The target was a metal-binding hydrolase, or possibly one domain of it: MLQVKIVPVTAFAQNCSLVWDSETKEAVLIDAGGDAAVLKKEVEALGLKVKALWLTHGHLDHAGAVGELAKEWSIPVVGPHKEDQFWLDMIQEVSARYGFPIPQPVKVDQWLEGGEVLKLSEDEFEVRFAPGHTPGHVMFYNKNHGLLWTGDVLFKGSIGRTDFPRGNHDQLIESIQRECFSLPDETQFISGHGPMSTIGYEKQFNPFVAGKAG

The starting binder was a nanobody (VHH): EVQVVESGGGLVQPGGSLRLSCAASGFTSTNIEQAIAWYRQAPGNQHERVAIILDGGSTFYPDSVKGRFTISRDNAKNTGYLQMNSLKSEDTAVYYCARIVWDTETQILSFYWGQGTQVTVSS

The site comprised the target's N-terminal strand, Leu2 to Pro8, and nearby patches around His145, Glu186 and Met196. From the binder's CDR3, Trp102, Leu109 and Phe111 covered a hydrophobic surface that included target Val4, Ile6, Leu147 and Met196. Binder Phe60, in CDR2, rested against target Asp185 and Glu186, while the framework met target Met1, Asn144 and His145, among others.

Numbering runs sequentially along each chain, without an antibody scheme. All structures and changes in binding were computed predictions, and none was measured. Each trial was built on and compared with the best design so far, called the template.

Trial 1 combined F60K and L109I, and binding was likely to be far poorer. In the template, binder Phe60 lay against target Asp185 and Glu186, and binder Leu109 against target Val4, Ile6 and Met196. Lysine might seem suited to acidic neighbours, and isoleucine only moves a branch of leucine, yet the variant could not be placed reliably. Side-chain shape may have mattered at either position.

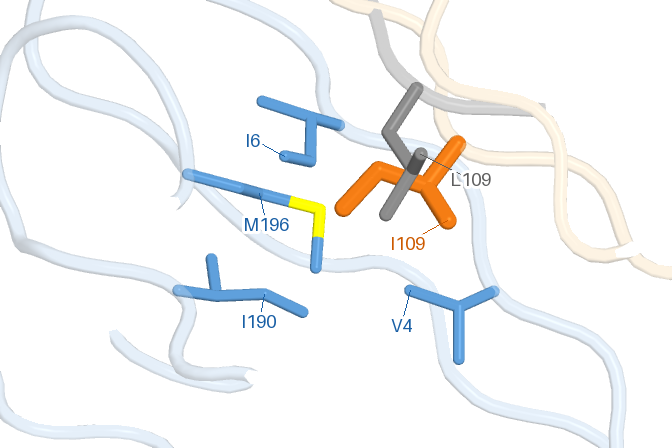
Binder edit L109I is shown with the old side chain in gray, the new one in orange, and target Val4, Ile6, Ile190 and Met196 in blue. Each close-up shows one of several predicted models, with close polar atoms joined by dashes; the description keeps to bonds found in a majority of the models.

Trial 2 brought F60L and I108Y: a probable impairment. Leucine kept position 60 hydrophobic but removed its flat ring, while tyrosine enlarged a side chain that had leaned on target Lys5. No dependable pose emerged to show which change was costly.

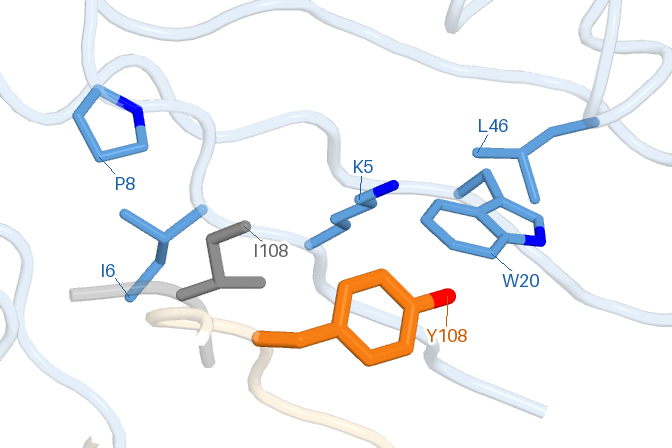
Binder edit I108Y is shown near target Lys5, Ile6 and Pro8.

In trial 3, the F60L and I100L variant, modelled with the target, was seemingly a weaker binder. Binder Ile100 had only grazed target Gln188, and the new contacts were uncertain. Loss of the Phe60 ring was becoming a common thread, although it had not been tested alone.

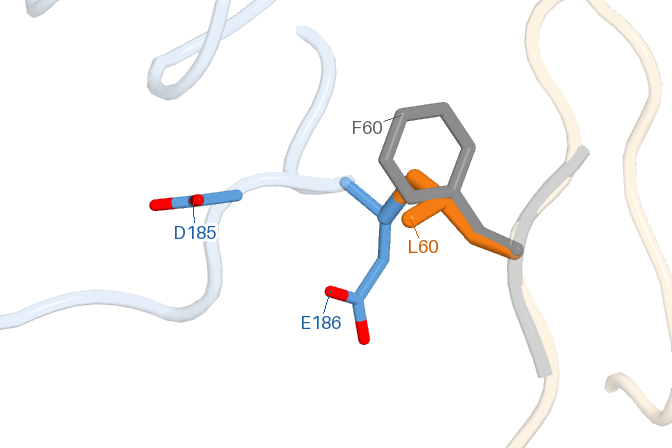
Binder edit F60L is shown beside target Asp185 and Glu186.

In trial 4, binding under L54Y and I108V was predicted to be impaired. Binder Leu54 had just reached target Gln188 and Thr198, and tyrosine added both bulk and a hydroxyl there. Valine offered less surface than isoleucine to target Lys5. Without a trustworthy pose, the cause stayed open.

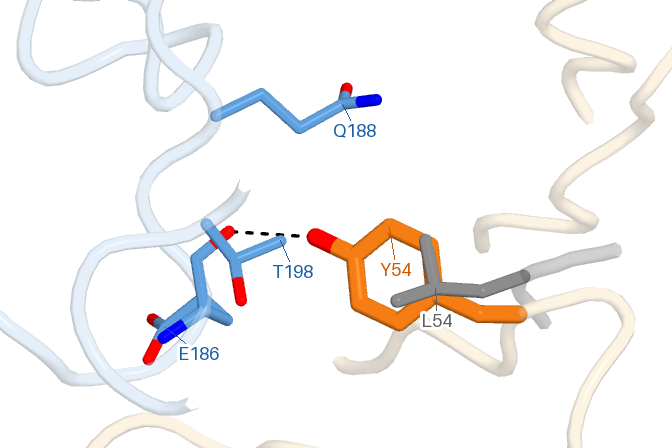
Binder edit L54Y is shown with target Glu186, Gln188 and Thr198.

With Q107R and S110L in trial 5, binding was likely to be better. Binder Ser110 had only brushed target Val4, whereas Leu110 settled against target Lys5, whose long hydrocarbon stem can suit a nonpolar partner. Binder Arg107, like the glutamine, made only light contact around target Ile6 and Pro8. Elsewhere, the backbone of binder His47 gained a hydrogen bond to target Asn144. Either edit could have helped, and both entered the template.

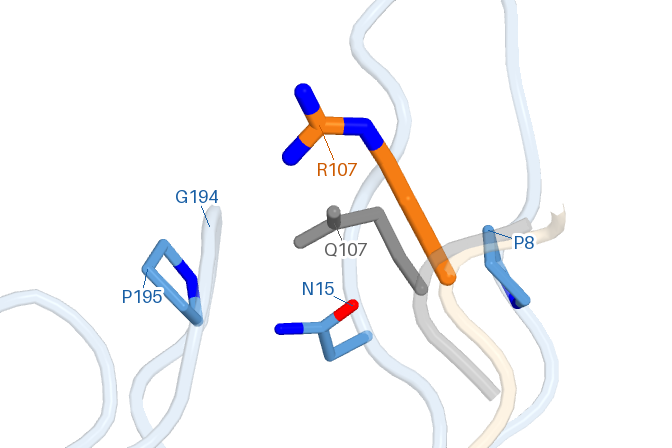
Binder edit Q107R is shown among target Pro8, Asn15, Gly194 and Pro195.

Trial 6 paired L54N with Y112L: a probable large impairment. Asparagine put a polar amide where leucine had approached target Gln188 and Thr198. Binder Tyr112 had made no lasting contact with the target, so any effect there may have been indirect. The variant had no convincing placement.

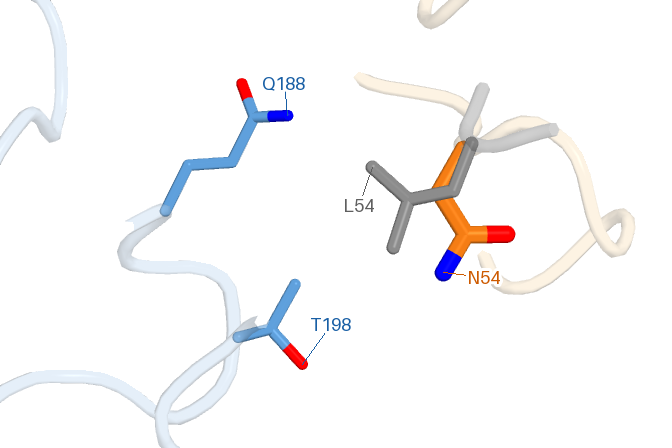
Binder edit L54N is shown near target Gln188 and Thr198.

In trial 7, the modelled F111L and Y112T variant was seemingly no different as a binder. Binder Phe111 had covered target Val4 and Leu147. Leu111 gave up the Leu147 contact but stayed on Val4, with which it formed a backbone hydrogen bond, and binder Thr112 skimmed target Gln3. A smaller hydrophobic residue thus appeared tolerable at 111. The template was unchanged.

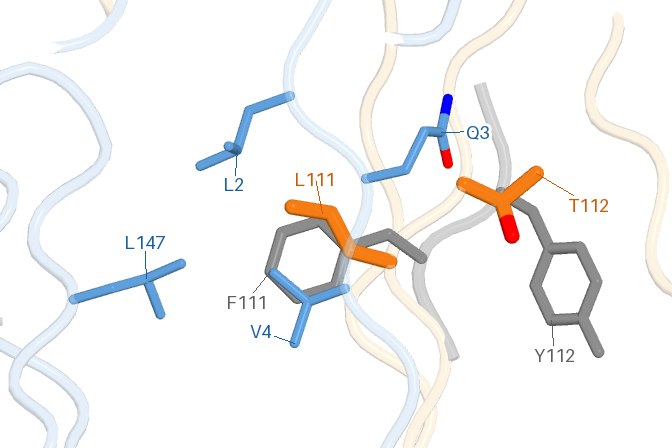
Binder edits F111L and Y112T are shown with target Leu2, Gln3, Val4 and Leu147.

In trial 8, predicted binding under W102M and I108Y was roughly preserved. Binder Trp102 had lain on target Ile6 and Pro195, and the methionine met target Met196 instead. Binder Tyr108 kept the contact with target Lys5 and added Pro8. These nonpolar contacts seemed to trade about evenly, and neither edit was carried forward.

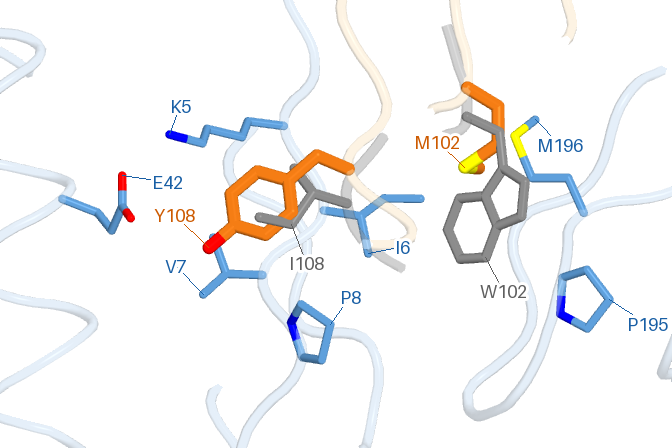
Binder edits I108Y and W102M are shown with target Lys5, Ile6, Pro8, Pro195 and Met196.

When F60K and W102Q were made in trial 9, binding was likely to be poorer. Binder Lys60 lay against target Glu186 as the ring had, but no salt bridge appeared, so opposite charges were no guarantee of a gain. Binder Gln102 exchanged target Ile6 and Pro195 for Met196, a greasy partner that may have suited an amide poorly.

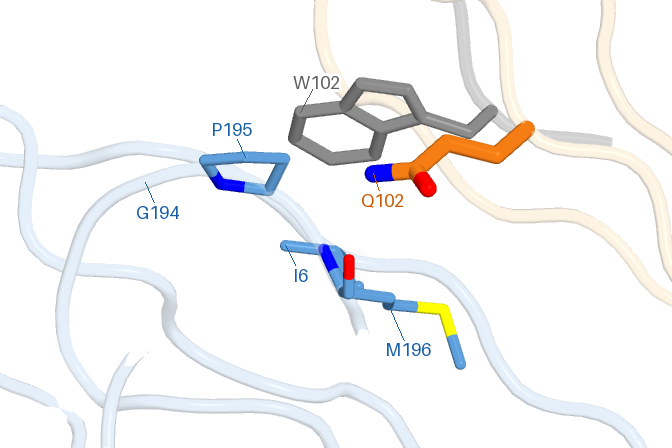
Binder edit W102Q is shown near target Ile6, Gly194, Pro195 and Met196.

Trial 10 introduced F60R and F111Q: a probable severe impairment. Two rings were lost, one from target Glu186 and the other from target Val4 and Leu147, and no reliable pose remained. Since leucine had been tolerated at 111, any harm there plausibly came from glutamine's polarity.

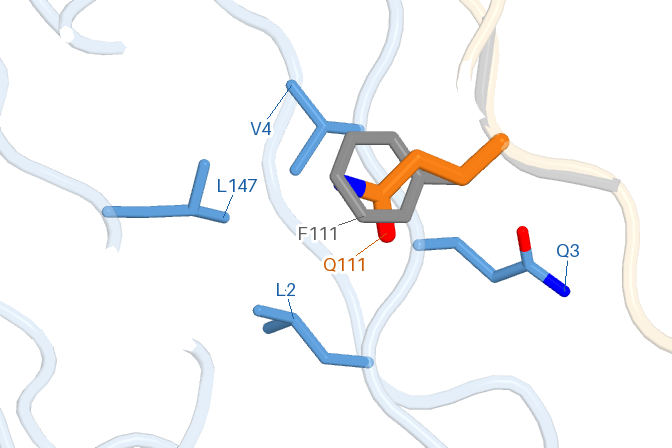
Binder edit F111Q, with the variant laid onto the template's pose, is shown beside target Leu2, Gln3, Val4 and Leu147.

In trial 11, the L109F and F111S variant was, as modelled, a much weaker binder. Binder Leu109 had nestled among target Val4, Ile6, Ile190 and Met196, pairing its backbone with that of Ile6. Phenylalanine may have crowded this spot, while serine at 111 could hardly cover target Val4 and Leu147. The new pose was too uncertain to confirm either idea.

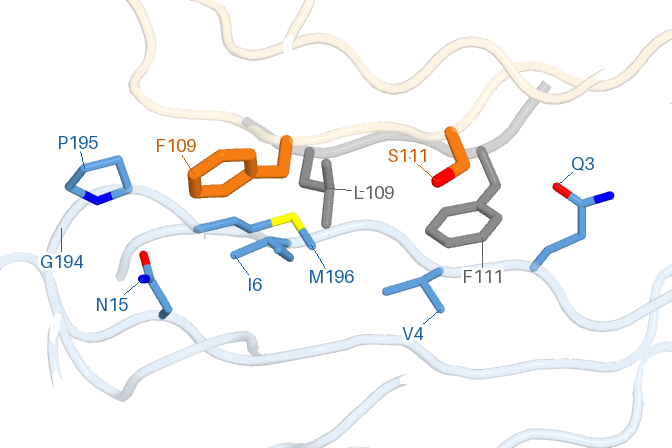
Binder edits L109F and F111S are shown with target Gln3, Val4, Ile6 and Met196.

In trial 12, binding under I108D and L109Y was predicted to be greatly impaired. Aspartate might have attracted target Lys5, but it removed the nonpolar surface that had rested there. Tyrosine again put a ring in Leu109's hydrophobic niche. No credible pose was found, as with every other variant at 109.

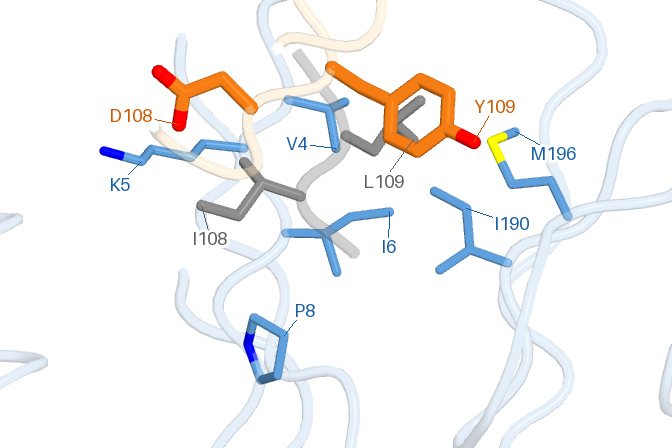
Binder edits L109Y and I108D are shown among target Val4, Lys5, Ile6, Ile190 and Met196.

With L54S and F60N in trial 13, binding was likely to be poorer. Binder Ser54 lost leucine's light touch on target Gln188 and Thr198. Binder Asn60 stayed against target Glu186 and added a hydrogen bond to it. That bond apparently could not repay the loss of two larger nonpolar side chains.

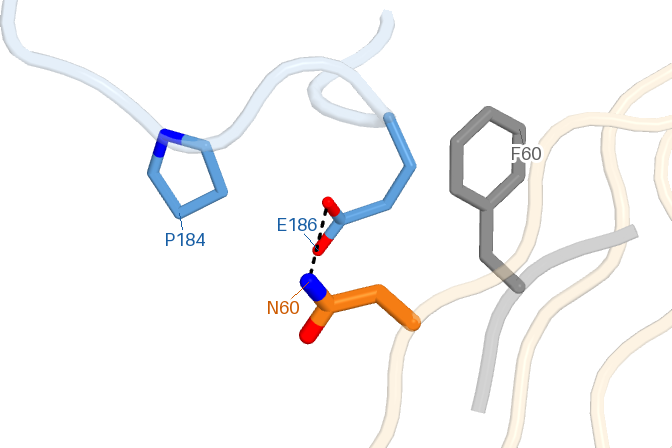
Binder edit F60N is shown beside target Pro184 and Glu186.

Trial 14 joined A35H and L54F: a probable improvement. Binder His35, in CDR1, only grazed target Gln188, as alanine had. Binder Phe54, however, turned leucine's marginal contact into packing against target Glu186, Gln188 and Thr198. A flat ring can lie along the carbon portions of such polar residues, which offered a plausible explanation, though the edits were not separated. Both entered the template.

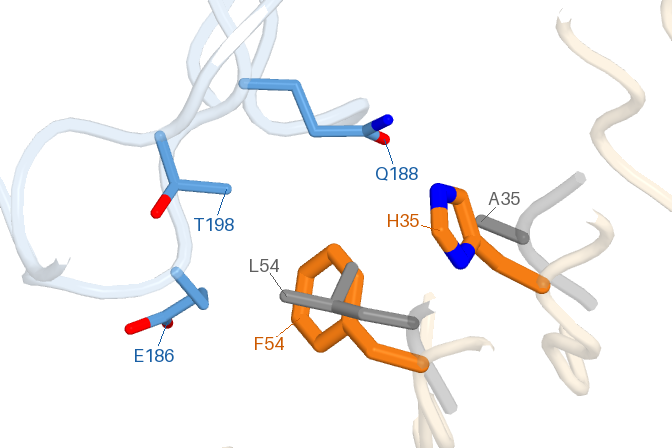
Binder edits L54F and A35H are shown with target Glu186, Gln188 and Thr198.

In trial 15, the modelled F60N and R107W variant was seemingly a far weaker binder. Binder Asn60 again hydrogen-bonded to target Glu186. Binder Arg107 had by now settled on target Pro8, whereas tryptophan lay on target Gly194 and Pro195. Binder Phe54 also lost its packing on target Thr198, suggesting a disturbance beyond the edited positions.

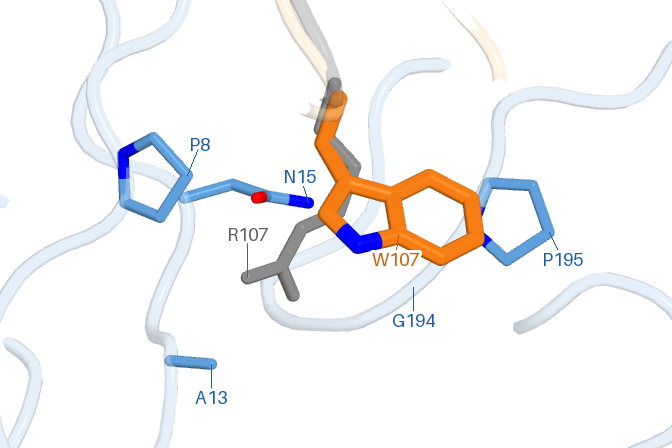
Binder edit R107W is shown near target Pro8, Asn15, Gly194 and Pro195.

In trial 16, predicted binding under D55H and L110S was improved. The restored Ser110 traded leucine's packing on target Lys5 for a hydrogen bond to target Gln3. Neither residue at binder position 55 held a steady contact, so the contacts did not explain that edit's role. The pose also shifted: binder Ile52 reached target Glu186, and binder Arg107 paired its backbone with that of target Ile6. Binder Tyr39 left target His145 to hydrogen-bond with the Asn144 backbone, and binder Gln46 lost its bond to target Glu122. The gain may have come from this reseating, and both edits entered the template.

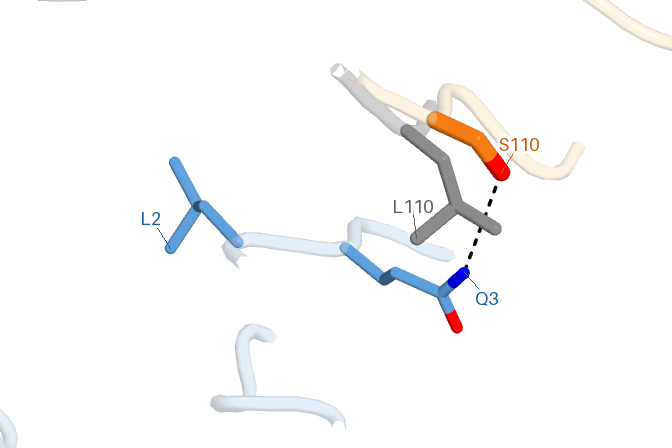
Binder edit L110S, with the old binder laid onto the new pose, is shown beside target Leu2 and Gln3.

When F54Y and F60I were made in trial 17, binding was likely to be far poorer. The binder's two phenylalanines had shared target Glu186, with Phe54 also on Gln188 and Thr198, and Phe60 on Asp185. One gained a hydroxyl and the other lost its ring. Either change might have spoiled the fit, and the variant could not be placed with confidence.

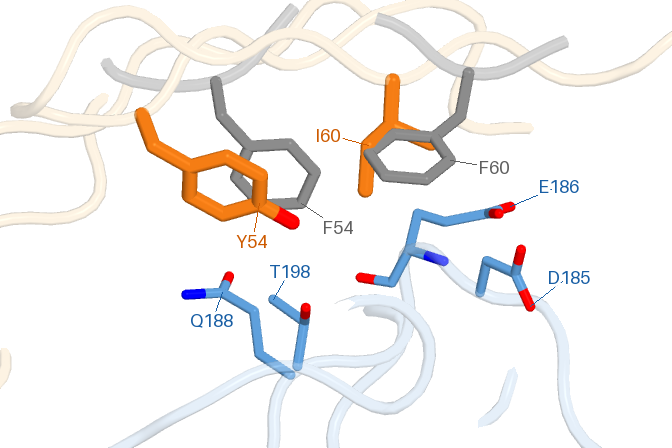
Binder edits F54Y and F60I are shown with target Asp185, Glu186, Gln188 and Thr198.

The best design overall came from trial 16: EVQVVESGGGLVQPGGSLRLSCAASGFTSTNIEQHIAWYRQAPGNQHERVAIIFHGGSTFYPDSVKGRFTISRDNAKNTGYLQMNSLKSEDTAVYYCARIVWDTETRILSFYWGQGTQVTVSS

It differed from the start by A35H, L54F, D55H and Q107R, position 110 having returned to serine. It was predicted to bind far better than the starting nanobody, with moderate confidence in the modelled interface.

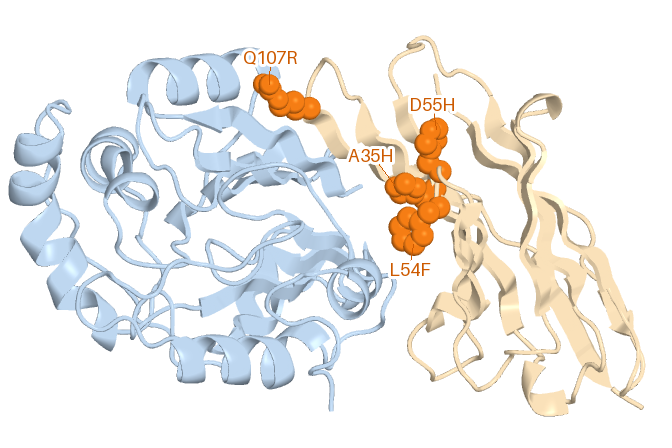
The whole final complex is shown with the target in pale blue, the binder in pale orange, and side chains that differ from the start as orange spheres.

Because edits came in pairs, the preferences at single positions remained inferences. The predictions favored a CDR3 running along the target's N-terminal strand, with backbone hydrogen bonds from binder Arg107 and Leu109 to target Ile6 and Val4. They favored leucine itself at binder position 109, and a hydrophobic side chain at 111, where phenylalanine ended against target Leu2, His145 and Leu147. Positions 102 and 108 accepted other sizeable, mostly nonpolar residues, and both leucine and serine at 110 appeared in improved designs. In CDR2, the predictions favored phenylalanine at both 54 and 60, lying across the polar patch around target Glu186.

They disfavored every variant that replaced binder Phe60 or Leu109, as well as those with tyrosine or a small polar residue at 54, or a polar residue at 111. In these models, the main thing to avoid was giving up well-fitted nonpolar packing at those four positions, even for a complementary charge or a new hydrogen bond.